The site on EutL, a bacterial microcompartment shell protein from Escherichia coli, posed a problem of mixed chemistry. Nonpolar and aromatic side chains lay among charged ones across loops, strands and helices, so a binder had to cover greasy patches without stranding polar groups away from water.

Target sequence: MPALDLIRPSVTAMRVIASVNADFARELKLPPHIRSLGLISADSDDVTYIAADEATKQAMVEVVYGRSLYAGAAHGPSPTAGEVLIMLGGPNPAEVRAGLDAMIAHIENGAAFQWANDAQDTAFLAHVVSRTGSYLSSTAGITLGDPMAYLVAPPLEATYGIDAALKSADVQLATYVPPPSETNYSAAFLTGSQAACKAACNAFTDAVLEIARNPIQRA

Starting nanobody, numbered sequentially rather than by an antibody scheme: EVQLVESGGGLVQPGGSLRLSCAASGFTISNYTPSWVRQAPGKGLEWIGTINQNGRTAYNPSLKSLVTISRDNSKNTLYLQMNSLRAEDTATYYCAAYPYAYIFEPSDYTEYWGQGTTVTVSS

Predicted structure:
Amino acid sequence: MPALDLIRPSVTAMRVIASVNADFARELKLPPHIRSLGLISADSDDVTYIAADEATKQAMVEVVYGRSLYAGAAHGPSPTAGEVLIMLGGPNPAEVRAGLDAMIAHIENGAAFQWANDAQDTAFLAHVVSRTGSYLSSTAGITLGDPMAYLVAPPLEATYGIDAALKSADVQLATYVPPPSETNYSAAFLTGSQAACKAACNAFTDAVLEIARNPIQRA
Amino acid sequence: EVQLVESGGGLVQPGGSLRLSCAASGFTISNYTPSWVRQAPGKGLEWIGTINQNGRTAYNPSLKSLVTISRDNSKNTLYLQMNSLRAEDTATYYCAAYPYAYIFEPSDYTEYWGQGTTVTVSS
Repeated sequence: MPALDLIRPSVTAMRVIASVNADFARELKLPPHIRSLGLISADSDDVTYIAADEATKQAMVEVVYGRSLYAGAAHGPSPTAGEVLIMLGGPNPAEVRAGLDAMIAHIENGAAFQWANDAQDTAFLAHVVSRTGSYLSSTAGITLGDPMAYLVAPPLEATYGIDAALKSADVQLATYVPPPSETNYSAAFLTGSQAACKAACNAFTDAVLEIARNPIQRA
Repeated sequence: EVQLVESGGGLVQPGGSLRLSCAASGFTISNYTPSWVRQAPGKGLEWIGTINQNGRTAYNPSLKSLVTISRDNSKNTLYLQMNSLRAEDTATYYCAAYPYAYIFEPSDYTEYWGQGTTVTVSS
């Protein structure tokens, strides 16, 4: 069982702006209830997007910015650049701090990519978001609180695995991120009951592992 | 069509109380970040407070003891309760619904404003 080893990401930088300068807030076009910012970068974008969604459930914060950076930390201008930058906006520093703490906890202990083989050359994500917050529900175009299967793999594995996941349970395809992408991964958000999302994640995982064990299907 | 309509304004004596309503149509208010904002005569806009999708509230510190924001999702309506009103609370009161802000990028969603309701605090 060396396959499925977790690929645990790290936070690469974190800061709180307790009160955003008024001129800067105007330049950023922040709405009046967003008076504090929490800044966090990490070395896994999808895990960090899931963590940001968790923060919206744990504190009065919104994700006001979330972008994957080019080529991740290996090609960033500094070790603190990471693969992603998230900005949480909130009404005061206490809410923003609580949101950042929730993000850190999830990055350290929550969702993670996994290796599909012992060679550690194929990574994928199949994670159940049991109850989406404002970030992932809005991104996927589903109702706040609906469950989600968050699926990511290389393009062939994702294409095969998404089809398998949709066939395995009563889930609907909410969002599809087709190849090519900046990271050369493909993704989907599926929605349904928590149990259906779990079954879909399991089917996706099995499909990715199948390809890793036997890349060329023979007659 | 998206609309926000404030009501409940009027004349009230100092020390009095008033409850404003903001009825939303054409969208579900719980999918936005609704806020109350006011503008006193000859002054700029002043943020009063906000309620998020989880029902948590935050208020302008200068107004915190005077106001309470609530909502009724079944009626798609936002409320502002104001107590111990003073002459300086005379203003036009607006509700606004903010989509989740995404700085540096265009949004397919826009913020929505009501036309406002006037509260006059006078003896």

Every structure and binding outcome here was computed, and none was measured.

## Variant 1: Y102F+I103E

In the binder's CDR3 loop, Tyr102 lay along target Val64, Tyr65 and Gly66, hydrogen bonding to the Gly66 backbone. Binder Ile103 touched target Leu28 and Tyr65 and paired backbones with Val64. Y102F+I103E likely disfavored complex formation strongly and was discarded. No reliable pose emerged. The missing hydroxyl or the charge replacing a nonpolar contact could have been responsible.

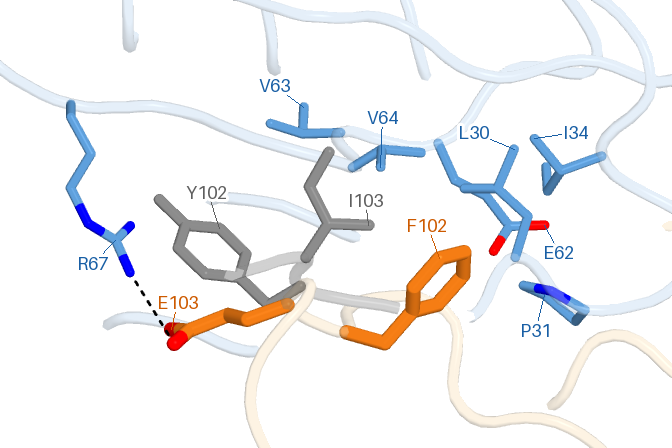
Y102F+I103E near target Val63, Val64 and Arg67, with old side chains gray, new ones orange and target residues blue. The close-ups each come from a single predicted structure, whose polar contacts are dashed; the description keeps to bonds found in a majority of the models.

## Variant 2: A58W

Binder Ala58, in CDR2, sat against target Met60 and Pro91. With A58W, the binder was predicted to hold the target far less firmly, so alanine stayed. The complex could not be modelled confidently, suggesting that an indole had too little room between these loop residues.

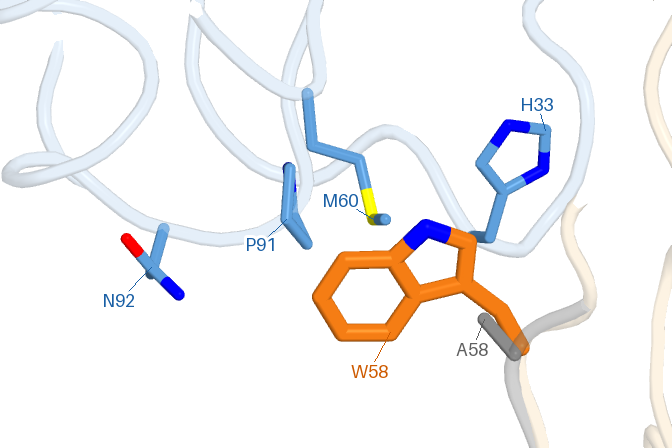
A58W near target Met60 and Pro91, with the old binder overlaid on the new pose.

## Variant 3: R56M

Binder Arg56, in CDR2, rested on target Ala59 and Met60 and formed a salt bridge with Glu95. The R56M variant was expected to bind more strongly than the starting design and became the parent sequence. Methionine kept both packing contacts without the salt bridge. Perhaps its flexible, neutral chain covered the patch without the cost of partly desolvating a charge.

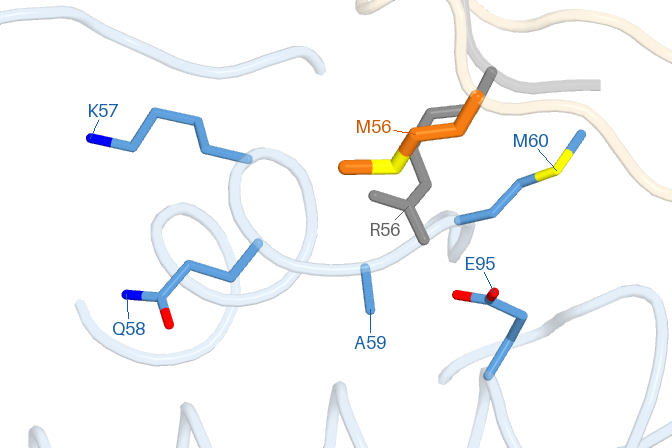
R56M near target Ala59, Met60 and Glu95.

## Variant 4: Y102P+S107Q

In CDR3, Tyr102 touched target Val64 and Tyr65 and bonded to the Gly66 backbone, while binder Ser107 had no consistent partner. Y102P+S107Q likely impaired complex formation severely, and the parent sequence stood. No dependable pose was found. Removing the aromatic ring may have left the loop without an anchor in this sequence context, although the mutations were not separated.

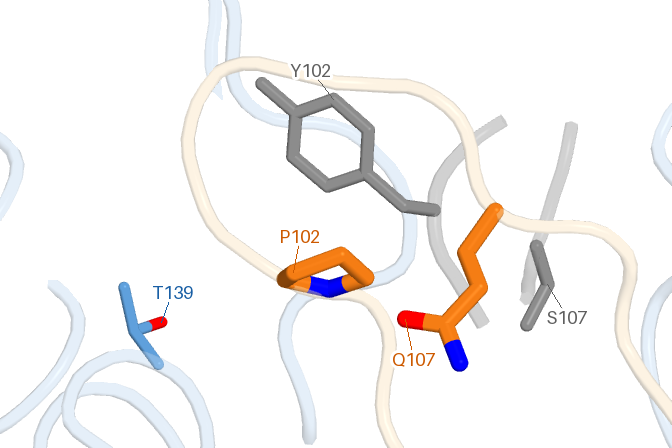
Y102P+S107Q near target Thr139, with the old binder overlaid on the new pose.

## Variant 5: P34L+P99R+Y102P+E105G

Binder Pro34 in CDR1 and Pro99 in CDR3 made no lasting target contact. Binder Tyr102 still lay on the target strand, and Glu105 formed a salt bridge with target Arg67. With these four mutations, the modelled binder held the target slightly more firmly and became the parent sequence.

The pose shifted. Binder Arg99 hydrogen bonded to target Ser138, Pro102 met target Thr139, and the Gly105 backbone bonded to target Arg67, while binder Leu34 had no steady partner. Proline at 102 was therefore acceptable in this company, possibly because CDR3 found alternative support on a target helix.

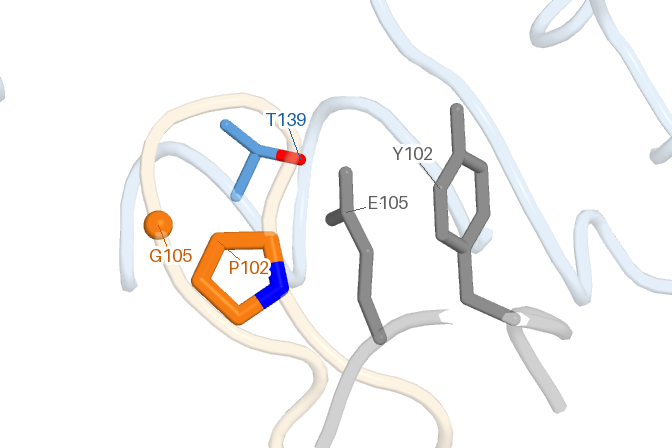
Y102P+E105G near target Thr139, with the old binder overlaid on the new pose.

## Variant 6: Q53M+M56F

In CDR2, Gln53 touched target Ser134, and Met56 covered target Ala59 and Met60. The Q53M+M56F variant was predicted to bind more weakly than the parent sequence and was dropped. Binder Met53 added target Leu144, and Phe56 added target Lys57 and Gln58, but framework Trp47 lost target Pro91. The broader CDR2 contact may have come at the expense of the neighboring fit.

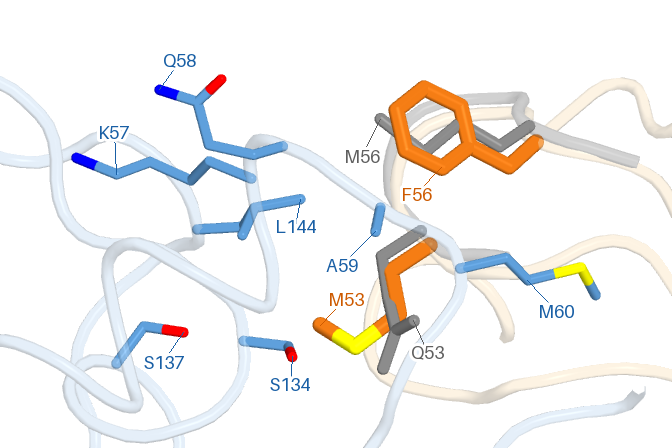
Q53M+M56F near target Lys57, Met60, Ser134 and Leu144.

## Variant 7: Q53S+Y98S+P102Q+G105D

Binder Tyr98, in CDR3, lay against the target's Pro31, Pro32 and His33 loop. Binder Gln53, Pro102 and Gly105 met target Ser134, Thr139 and Arg67, respectively. Together the mutations likely disfavored complex formation heavily, and none was kept. The binder could not be placed with confidence. Losing the ring against the target prolines was a plausible cause, though not an isolated one.

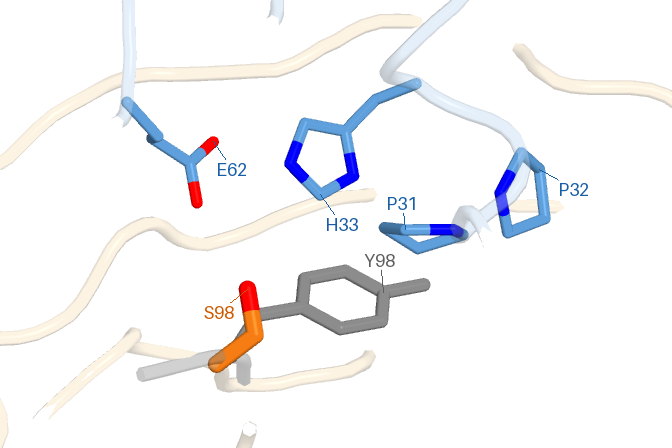
Y98S near target Pro31, Pro32 and His33.

## Variant 8: N31L+N54Y+M56Q+G105E

Binder Asn31, in CDR1, grazed target Leu144, and Asn54, in CDR2, bonded to the target Thr56 backbone. Binder Met56 covered target Ala59 and Met60, and Gly105 bonded to target Arg67. With these mutations, the binder was computed to hold the target about as firmly, leaving the parent sequence in place.

Binder Tyr54 spread over target Thr56, Lys57, Gly133, Ser134 and Leu144, hydrogen bonding to Thr56 and the Ser134 backbone. However, binder Gln56 loosened from its patch, Glu105 had no steady partner, and Leu31 only brushed target Ile142. Gains and losses may have cancelled.

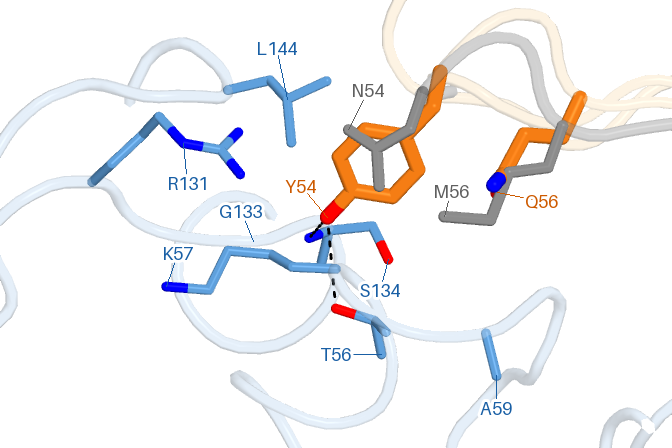
N54Y+M56Q near target Thr56, Ala59, Ser134 and Leu144.

## Variant 9: M56L

Binder Met56 lay on the target loop at Ala59 and Met60. The M56L variant was expected to bind far more weakly than the parent sequence, so methionine remained. Leucine touched the same residues, so local contacts did not explain the drop. Elsewhere, despite some new contacts, binder Arg99 lost its bond to target Ser138 and Tyr100 left target Glu62. The branched side chain may have altered how the binder sat.

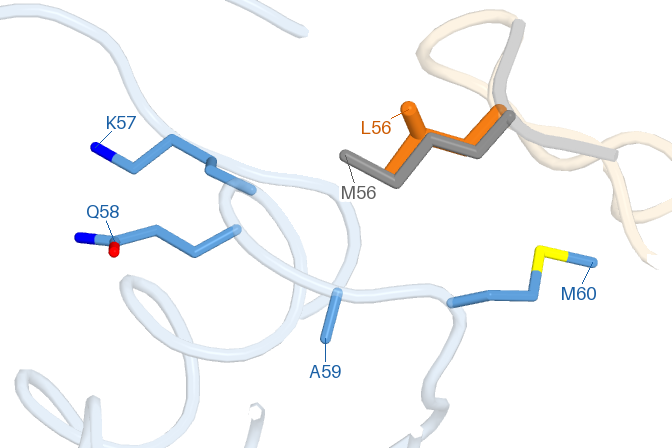
M56L near target Ala59 and Met60.

## Variant 10: Y98F+Y109L

In CDR3, Tyr98 covered target Pro31, Pro32 and His33, while binder Tyr109 scarcely reached target Lys29. Y98F+Y109L likely favored complex formation greatly and gave the new parent sequence. Binder Phe98 preserved the ring's contacts, Leu109 settled on target Pro31, and framework Trp113 gained target Pro32. A less polar surface probably suited the two prolines, but neither mutation could be credited alone.

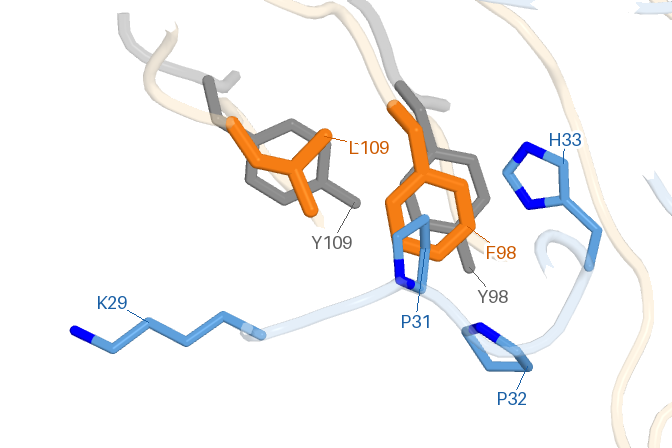
Y98F+Y109L near target Lys29, Pro31, Pro32 and His33.

## Variant 11: T33S+N54A+M56R+S107Q

Binder Thr33, in CDR1, touched target His33 and hydrogen bonded to Glu62. Binder Asn54 bonded to target Thr56, Met56 covered target Ala59 and Met60, and Ser107 skimmed the target strand from Val63 to Arg67. With these mutations, the modelled binder held the target less firmly and was set aside.

Binder Ser33 kept the hydrogen bond but lost the packing, and Ala54 lost its bond. New bonds from binder Arg56 and Gln107 to the backbones of target Lys57 and Gly66 apparently did not compensate. The result agreed with the earlier preference for methionine over arginine.

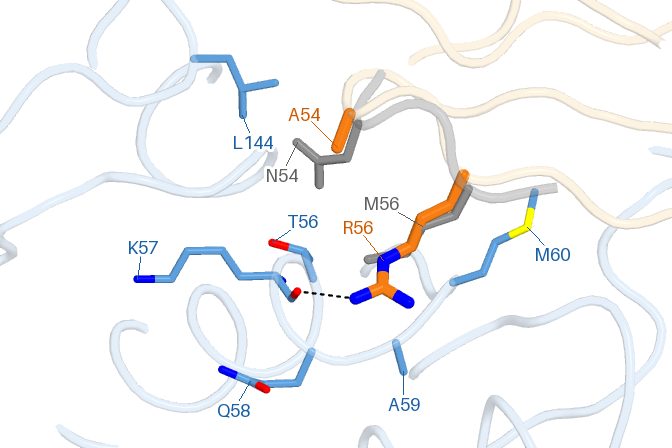
N54A+M56R near target Thr56, Lys57 and Met60.

## Variant 12: T33Y+Q53M+P102S+I103M

Binder Thr33 engaged target His33 and Glu62, Gln53 grazed target Ser134 and Leu144, and Pro102 touched target Thr139. Binder Ile103 by now nestled against target Tyr49, Tyr135 and Thr139, its backbone bonding to the last. This variant was predicted to bind much more weakly than the parent sequence and was rejected.

Binder Tyr33 reached target Pro31, Met53 packed more closely, and Ser102 engaged target Tyr135 and Thr139, but binder Met103 barely met the target. Binder Phe98 also lost target His33, and Asn54 its bond. Crowding at binder position 33 or loss of the isoleucine's fit may have contributed.

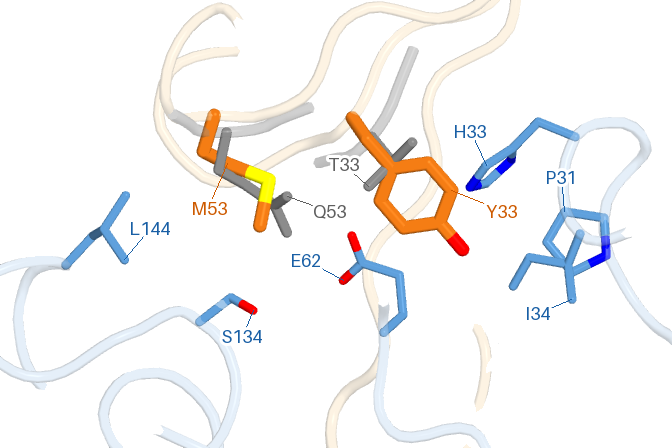
T33Y+Q53M near target Pro31, His33, Glu62 and Leu144.

## Variant 13: Q53P

Binder Gln53 made only glancing contact with target Ser134 and Leu144. Q53P likely left complex formation about unchanged and was not adopted. Proline merely brushed target Leu144, suggesting a peripheral position. Binder Ile103 lost its packing, perhaps offset by binder Pro102 gaining target Tyr135 and Ser138.

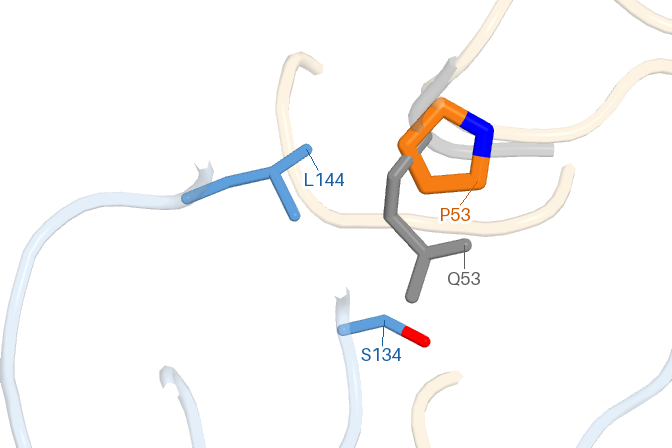
Q53P near target Ser134 and Leu144.

## Variant 14: G105D+S107Q

Binder Gly105 and Ser107 lightly touched the target strand around Gly66 and Arg67. With G105D+S107Q, the binder was predicted to hold the target about as firmly, and the parent sequence was retained. Binder Asp105 only grazed target Arg67, and Gln107 had no regular partner. Both probably remained largely solvated, with no salt bridge formed.

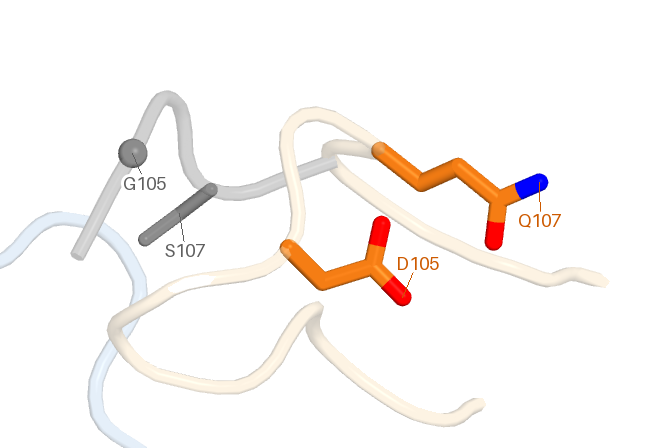
G105D+S107Q, with the old binder overlaid on the new pose and no target residue near enough to draw.

## The resulting design

Variant 10 was the best overall, carrying P34L+R56M+Y98F+P99R+Y102P+E105G+Y109L, with far stronger predicted binding than the start.

Final sequence: EVQLVESGGGLVQPGGSLRLSCAASGFTISNYTLSWVRQAPGKGLEWIGTINQNGMTAYNPSLKSLVTISRDNSKNTLYLQMNSLRAEDTATYYCAAFRYAPIFGPSDLTEYWGQGTTVTVSS

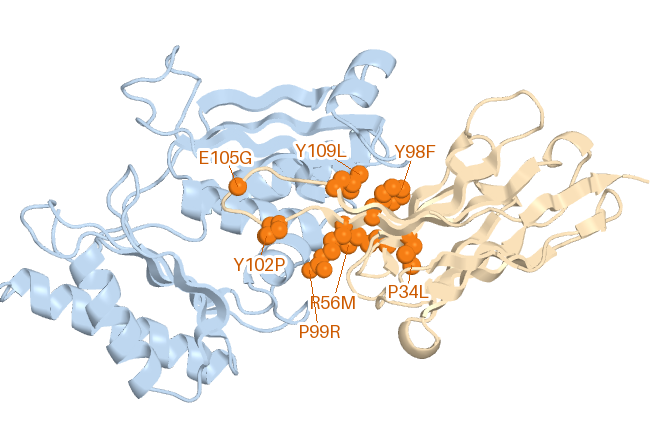
The final complex, with the target pale blue, the binder pale orange and mutated side chains as orange spheres.

The predictions favored nonpolar cover for the target's Pro31, Pro32 and His33 loop, supplied by aromatic binder residues Trp47, Phe98, Tyr100 and Trp113 and aliphatic Val37 and Leu109. Around target Met60, they favored a small residue at binder position 58 and flexible methionine at 56. Binder Pro102, Ile103 and Phe104 formed another nonpolar patch around target Thr139, while the compact polar binder residues Thr33 and Asn54 bonded to target Glu62 and Thr56.

The clearest things to avoid in the binder were tryptophan at 58 and leucine or, less severely, arginine at 56. Serine at 98, tyrosine at 33, and glutamate or methionine at 103 were suspect, but appeared only in combinations. Extra contacts or charges at the edges brought no dependable predicted gain, and the models favored keeping the nonpolar patches closely fitted.